Student: A tryptophan ends the target chain, beside a helical patch rich in alanine. The target is a tail fiber assembly protein from Aeromonas: MNIEILDSDGSVVNVIVATEQFAEEVHPGRWRTQPVELPPSIAEVVTIKLMEIKAEAERRITALDWRLQRAQERELIGESGVETVQDVLLLREQIRQASNAAELAVSTLTDVGAVQAFTW

The starting binder is a nanobody, numbered sequentially along its chain: QVQLVESGGGLVQAGGSLRLSCAASGSSISNYMIGWYRQAPGKQRELVAAIFGFGITVYADSVKGRFTLSRDNAKNTVYLQMNSLKPEDTAVYYCNVLGGTDYWGQGTQVTVSS

Computed backbone of the complex, before any changes:
């Protein structure tokens, strides 16, 4: 197996092909097995993409907060002919519907590459 | 900016079929993810079908198996094929870009009689 040899700071200074027993005999306390990076599973990639979709939807909804605040203030003073609270709330709902649809679409995918390339 | 125009609505008997068209101008329809929405009187507008990149489609449970989205890039148009129509499908149907926009067309009326 590949063994990483460590310096006193824990930095890798060499990689050797050896047993763990040999590594401990020659470099006591200054080695580890080389970490194996496995390719991500479809489940892991889907989980990450779903989190990204949720975060982007929240970002888009939060970007409307100033329009919502403005609409609330204008309603309190009786202003008409302007963007209303309902107008902004309907736009926020449209974003939620789109992100929910995107999550469903991602959940149907079985190819890691397709999930990673997915946009909405 | 893309302009989207809905057409193809009408009066149909329950169990019948209609095909709605979402014709794009000003830009290629292939640059956008498109949703079909419907709004019945006194109800909120709801997304019923969406098409994403690579032809990935999703449907609301109420229309799954009966409605089919397709895209024809040569005609710059997205189609919604509606089969086995029910009176509860009666609504104004709109197409739009997914992701929240301030623009909505006039829509196209679908009326399903029993």
């Amino acid at each position: 197996m590949n063994i990483e040899i460590l310096d006193s700071d824990g930095s890798v200074v060499n990689v050797i092909v050896a047993t763990e027993q040999f590594a401990e005999e020659v470099h006591p306390g200054r080695w580890r097995t080389q970490p194996v990076e496995l390719p991500p599973s479809i489940a892991e990639v889907v989980t990450i993409k779903l989190m990204e979709i949720k975060a982007e939807a929240e970002r888009r909804i939060t970007a409307l907060d100033w329009r919502l605040q403005r609409a609330q203030e204008r309603e309190l003073i009786g202003e008409s002919g302007v963007e209303t609270v309902q107008d902004v709330l309907l736009l926020r709902e449209q974003i939620r519907q789109a992100s929910n649809a995107a999550e469903l679409a991602v959940s149907t995918l079985t190819d890691v590459g397709a999930v990673q390339a997915f946009t909405w | 900016q893309v302009q989207l125009v809905e057409s193809g609505g009408g009066l149909v008997q329950a169990g019948g079929s209609l095909r709605l068209s979402c014709a794009a101008s000003g830009s290629s329809i292939s640059n956008y993810m498109i949703g079909w929405y419907r709004q019945a009187p006194g109800k909120q507008r709801e997304l019923v079908a969406a098409i994403f990149g690579f032809g990935i489609t999703v449907y609301a449970d109420s229309v799954k198996g009966r409605f089919t989205l397709s895209r024809d890039n040569a005609k710059n148009t997205v189609y919604l094929q509606m089969n086995s129509l029910k009176p509860e499908d009666t609504a104004v149907y709109y197409c739009n870009v997914l992701g929240g926009t301030d623009y909505w067309g006039q829509g196209t009326q679908v009326t399903v009689s029993s």

Tutor: Every structure and outcome here is computed, with no experimental confirmation. Each variant is compared with the baseline, the best design so far.

Student: Binder I56, in CDR2, packs against target A105, L109 and F118. Could I56T boost binding?

Tutor: No, predicted binding goes down. Threonine keeps A105 and L109 but loses F118, probably because it offers less nonpolar surface.

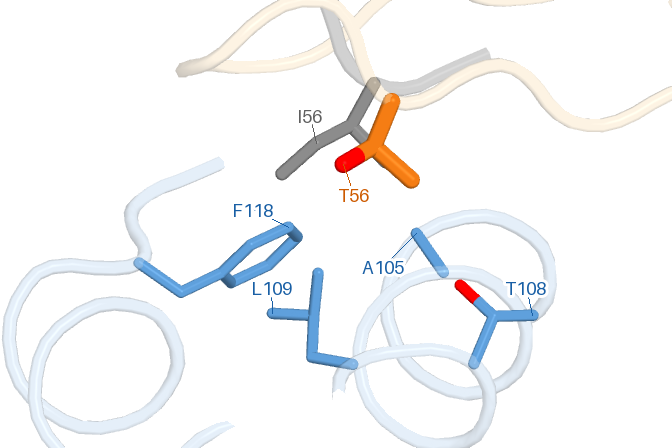
I56T near target A105, L109 and F118, with the old side chain gray, the new orange and the target blue. Each close-up shows one of several predicted models, with close polar atoms joined by dashes; only those that persist from model to model count as bonds in the text.

Student: Binder F52 nestles against target A101, A102, A105, F118 and W120. F54 grazes target A117, while CDR3's G99 and G100 brush the helix around target I95. Do F52Y, F54I, G99D and G100R together improve binding?

Tutor: No, predicted binding is far worse, with no reliable pose. Burying a hydroxyl or new charges could be costly, but no single substitution can be blamed.

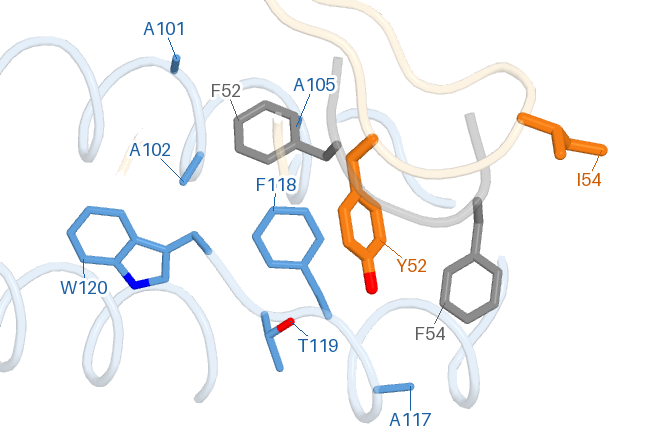
F52Y and F54I near target A101, A105, A117, F118 and W120.

Student: Tell me plainly whether F54N alone, at that light contact with target A117, helps or harms.

Tutor: It harms predicted binding greatly, leaving no dependable placement. So faint a contact doesn't explain that.

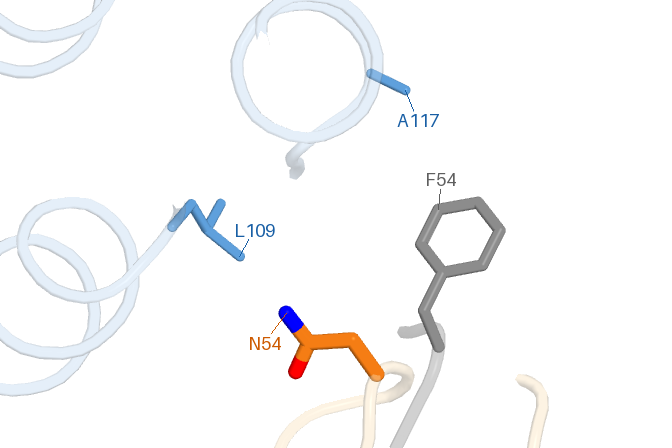
F54N near target L109 and A117.

Student: I'm tempted to drop I56L, which replaces the isoleucine against target A105, L109 and F118. Would I miss a better binder?

Tutor: No, predicted binding declines. Leucine reaches all three, so the contacts don't explain it; perhaps its branching fits less comfortably.

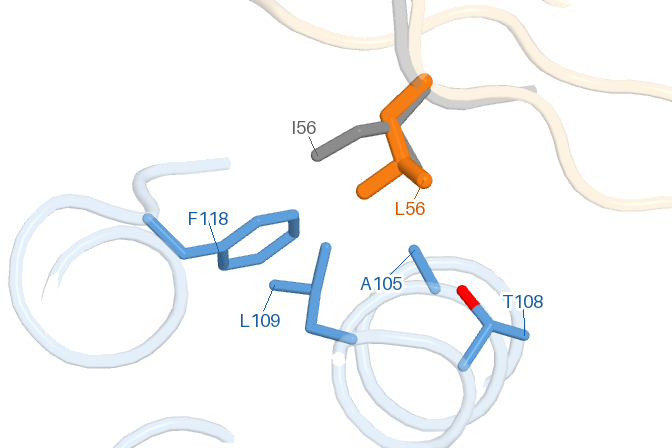
I56L near target A105, L109 and F118.

Student: Binder T101, in CDR3, has a backbone hydrogen bond with target Q94. Is the T101L variant a better binder than the baseline?

Tutor: No, it's predicted to be far poorer, without a convincing pose. Leucine may be too bulky for such a close approach.

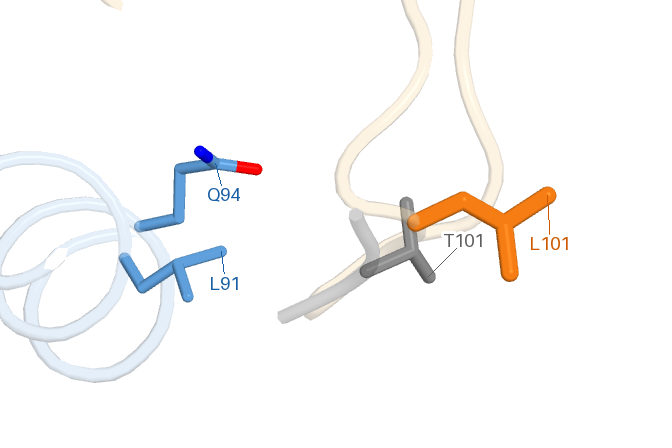
T101L near target L91 and Q94.

Student: Binder V58 rests on target A101, L104 and A105. What happens with V58D plus F52Y, G100R and T101V, which alter the aromatic contact and the CDR3 stretch beside target Q94?

Tutor: Predicted binding gets much weaker, and the pose is uncertain. Aspartate seems ill suited to that nonpolar patch, though any of the substitutions could contribute.

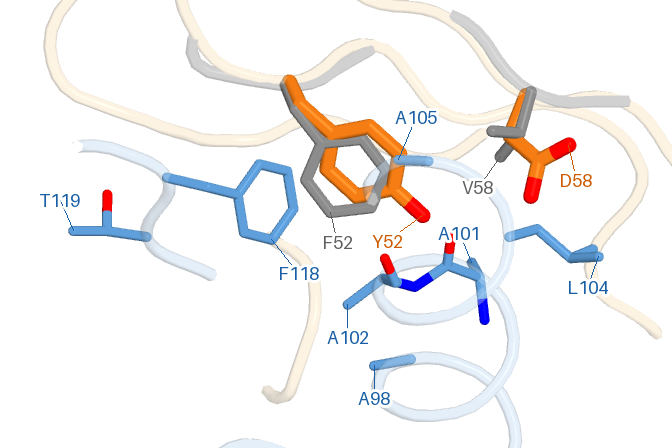
F52Y and V58D, overlaid on the baseline pose, near target A101, L104, A105 and F118.

Student: Back to binder T101 and its hydrogen bond with target Q94. Could T101S boost binding?

Tutor: Yes, it's predicted to, and this becomes the baseline. The backbone bond remains. Shedding a methyl may ease a tight fit, consistent with leucine's result.

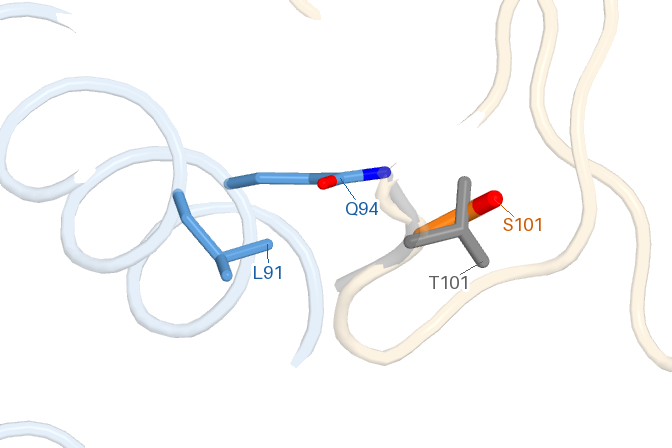
T101S near target L91 and Q94.

Student: Binder M33, in CDR1, lies against target T119 and W120. Does M33I improve binding?

Tutor: No, predicted binding is far worse. Isoleucine keeps W120 but loses T119, and binder I56 loses target F118. Its branched shape may disturb how the target's tail sits.

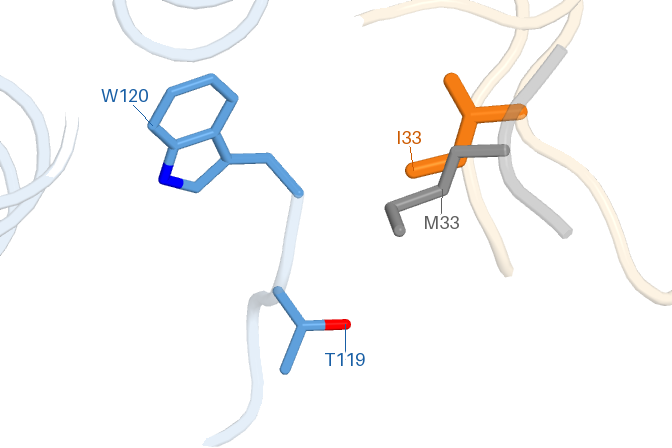
M33I near target T119 and W120.

Student: Binder D102 forms a salt bridge with target R67, near the like-charged E83. Does D102V help or harm alongside F52L, V58L and S101M, at the alanine patch and the Q94 bond?

Tutor: The combination does great harm in the prediction, with no trustworthy pose. It removes a ring and a charge while adding bulk, and those effects can't be separated.

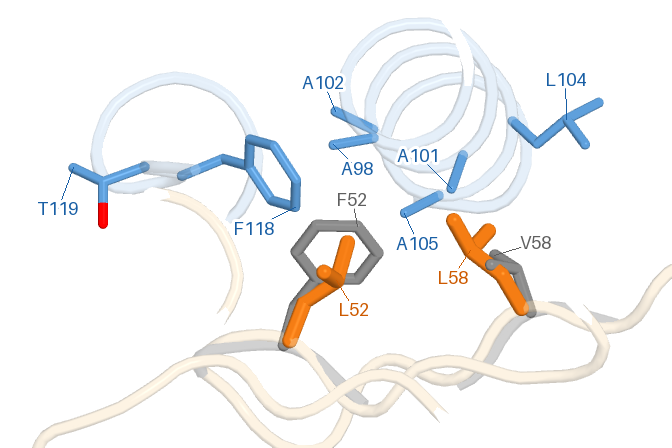
F52L and V58L, overlaid on the baseline pose, near target A101, L104, A105 and F118.

Student: Binder G99 only skims target R60, I95, A98 and W120. Would skipping G99P mean missing a better binder?

Tutor: No, predicted binding falls sharply and the placement becomes unreliable. The loop may need a backbone shape here that proline cannot adopt.

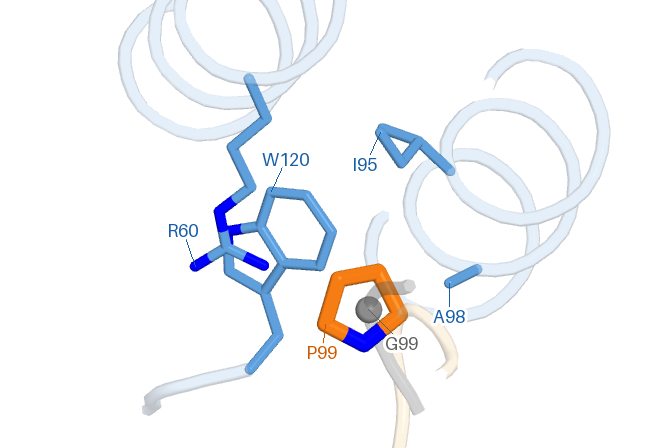
G99P near target R60, I95, A98 and W120.

Student: V58Y replaces the valine on target A101, L104 and A105. Does that variant beat the baseline?

Tutor: No, they're predicted to be on par, so valine stays. Tyrosine keeps A101 and L104, but both it and binder I56 lose A105. The ring seems to be accommodated without any net gain.

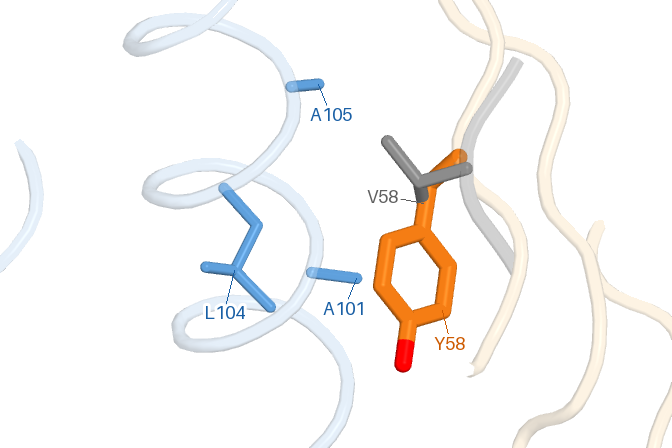
V58Y near target A101, L104 and A105.

Student: Binder G100 lightly touches target L91, Q94 and I95. What happens if we go with G100P?

Tutor: Predicted binding improves, giving a new baseline. Proline packs against L91 and I95, and binder L98 now meets target A98. The ring probably supplies nonpolar surface while steadying the loop.

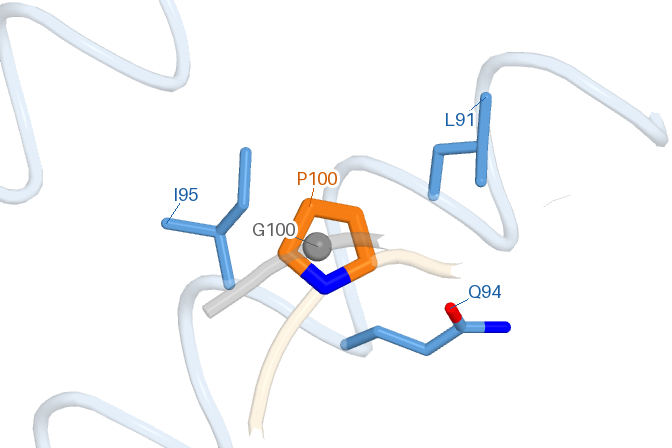
G100P near target L91, Q94 and I95.

Student: Could L98D and P100L, replacing those contacts, boost binding together with V58Y and A50F? Binder V58 sits on the alanine patch, and A50 grazes target A101.

Tutor: No, they're predicted to reduce it greatly, and no clear pose emerges. V58Y was neutral earlier, so crowding, the new charge or the lost proline seem likelier causes.

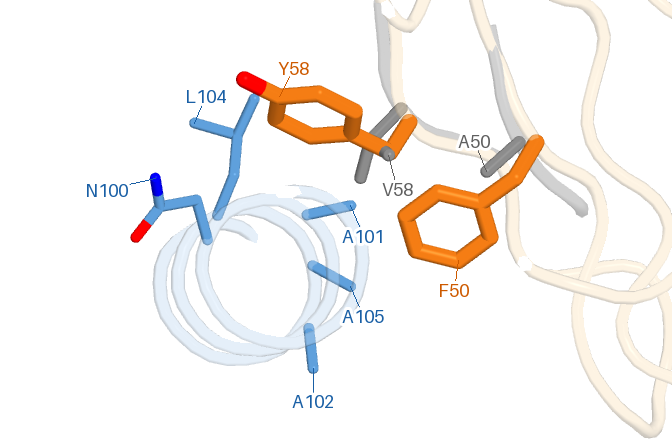
V58Y and A50F, overlaid on the baseline pose, near target A101, L104 and A105.

Student: Does L98T alone, replacing the leucine against target A98, improve binding?

Tutor: No, predicted binding is worse. Threonine only brushes target R60 and W120. Binder N31 gains a backbone hydrogen bond with target T119, and binder M33 reaches target A98. However, binder P100 loses its packing and S101 its bond with target Q94, suggesting that leucine helps seat CDR3.

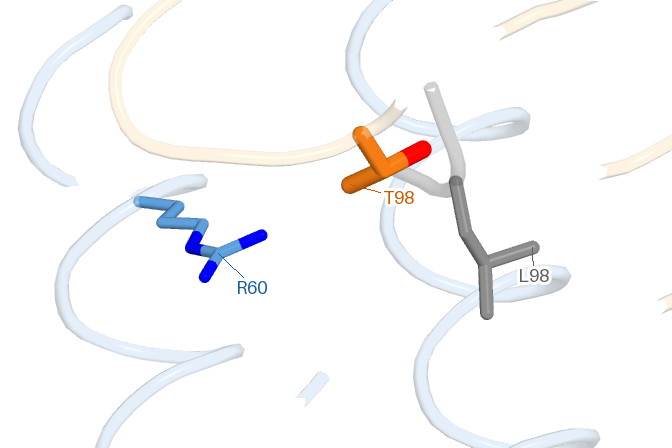
L98T near target R60, with the old binder overlaid on the new pose.

Student: In this baseline, binder M33 contacts target W120, G53 and F54 have no steady partners, and I56 meets target A105, L109 and F118. Do M33P, G53I, F54N and I56T together help or harm?

Tutor: They help in the prediction, and all four carry forward. P33 grazes target W120, I53 target T119, and N54 target L109 and F118, while T56 keeps only A105. These light contacts don't explain the gain. F54N and I56T each hurt alone on the starting design, so their effects probably depend on their surroundings.

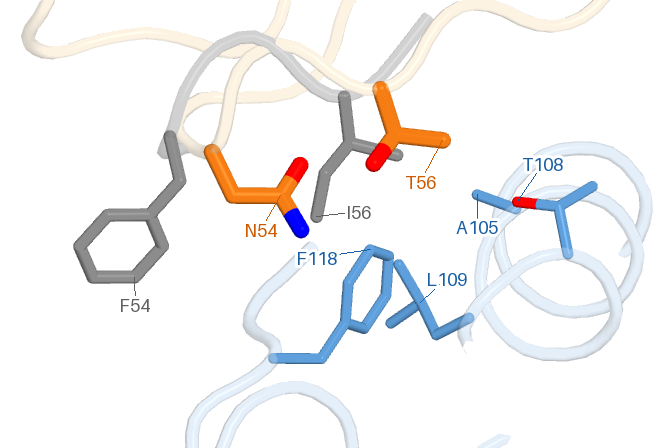
I56T and F54N near target A105, L109 and F118.

Student: Binder F52 still contacts target A101, A102, A105, F118 and W120. Would dropping F52V mean missing a better binder?

Tutor: No, predicted binding declines steeply, with no credible pose. Valine is probably too short to span both the helix and the aromatic tail.

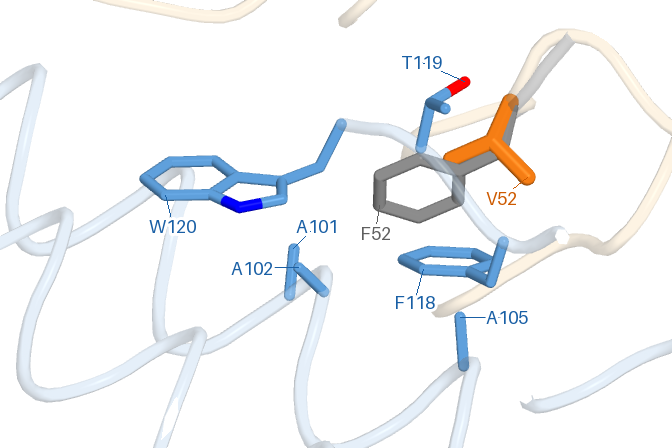
F52V, overlaid on the baseline pose, near target A101, A102, A105, F118 and W120.

Student: Which design is best overall?

Tutor: The one carrying M33P, G53I, F54N, I56T, G100P and T101S. Its modelled interface is confident, and it is predicted to bind far better than the start: QVQLVESGGGLVQAGGSLRLSCAASGSSISNYPIGWYRQAPGKQRELVAAIFINGTTVYADSVKGRFTLSRDNAKNTVYLQMNSLKPEDTAVYYCNVLGPSDYWGQGTQVTVSS

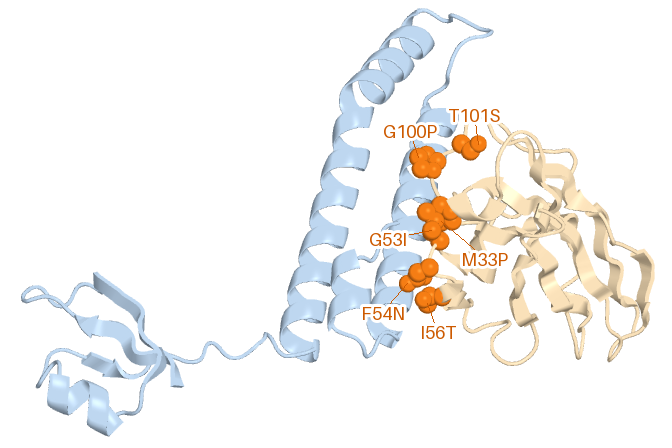
The final complex, with the target pale blue, the binder pale orange and substituted side chains as orange spheres.

Student: So what does this target want from a binder?

Tutor: The predictions favor nonpolar packing along its helix and tail. Binder F52 supplies a ring spanning the alanines, F118 and W120, and every variant replacing it fares badly, though only valine is tried alone. Beside it, binder V58 covers target A101, L104 and A105, and tyrosine is tolerated there.

In CDR3, they favor leucine at 98 against target A98, glycine at 99, proline at 100 against target L91 and I95, and a small serine at 101, where the backbone bond with target Q94 forms. Framework L47 and W104 add packing on target Q97 and Q94. Binder D102 remains near target E83, but its salt bridge is absent from the final model.

The predictions discourage bulk at binder 101, proline at 99, threonine at 98 and isoleucine at 33. New charges on the nonpolar face look risky, though they appear only in combinations. P33, I53, N54 and T56 are favored as a set, and may not help separately.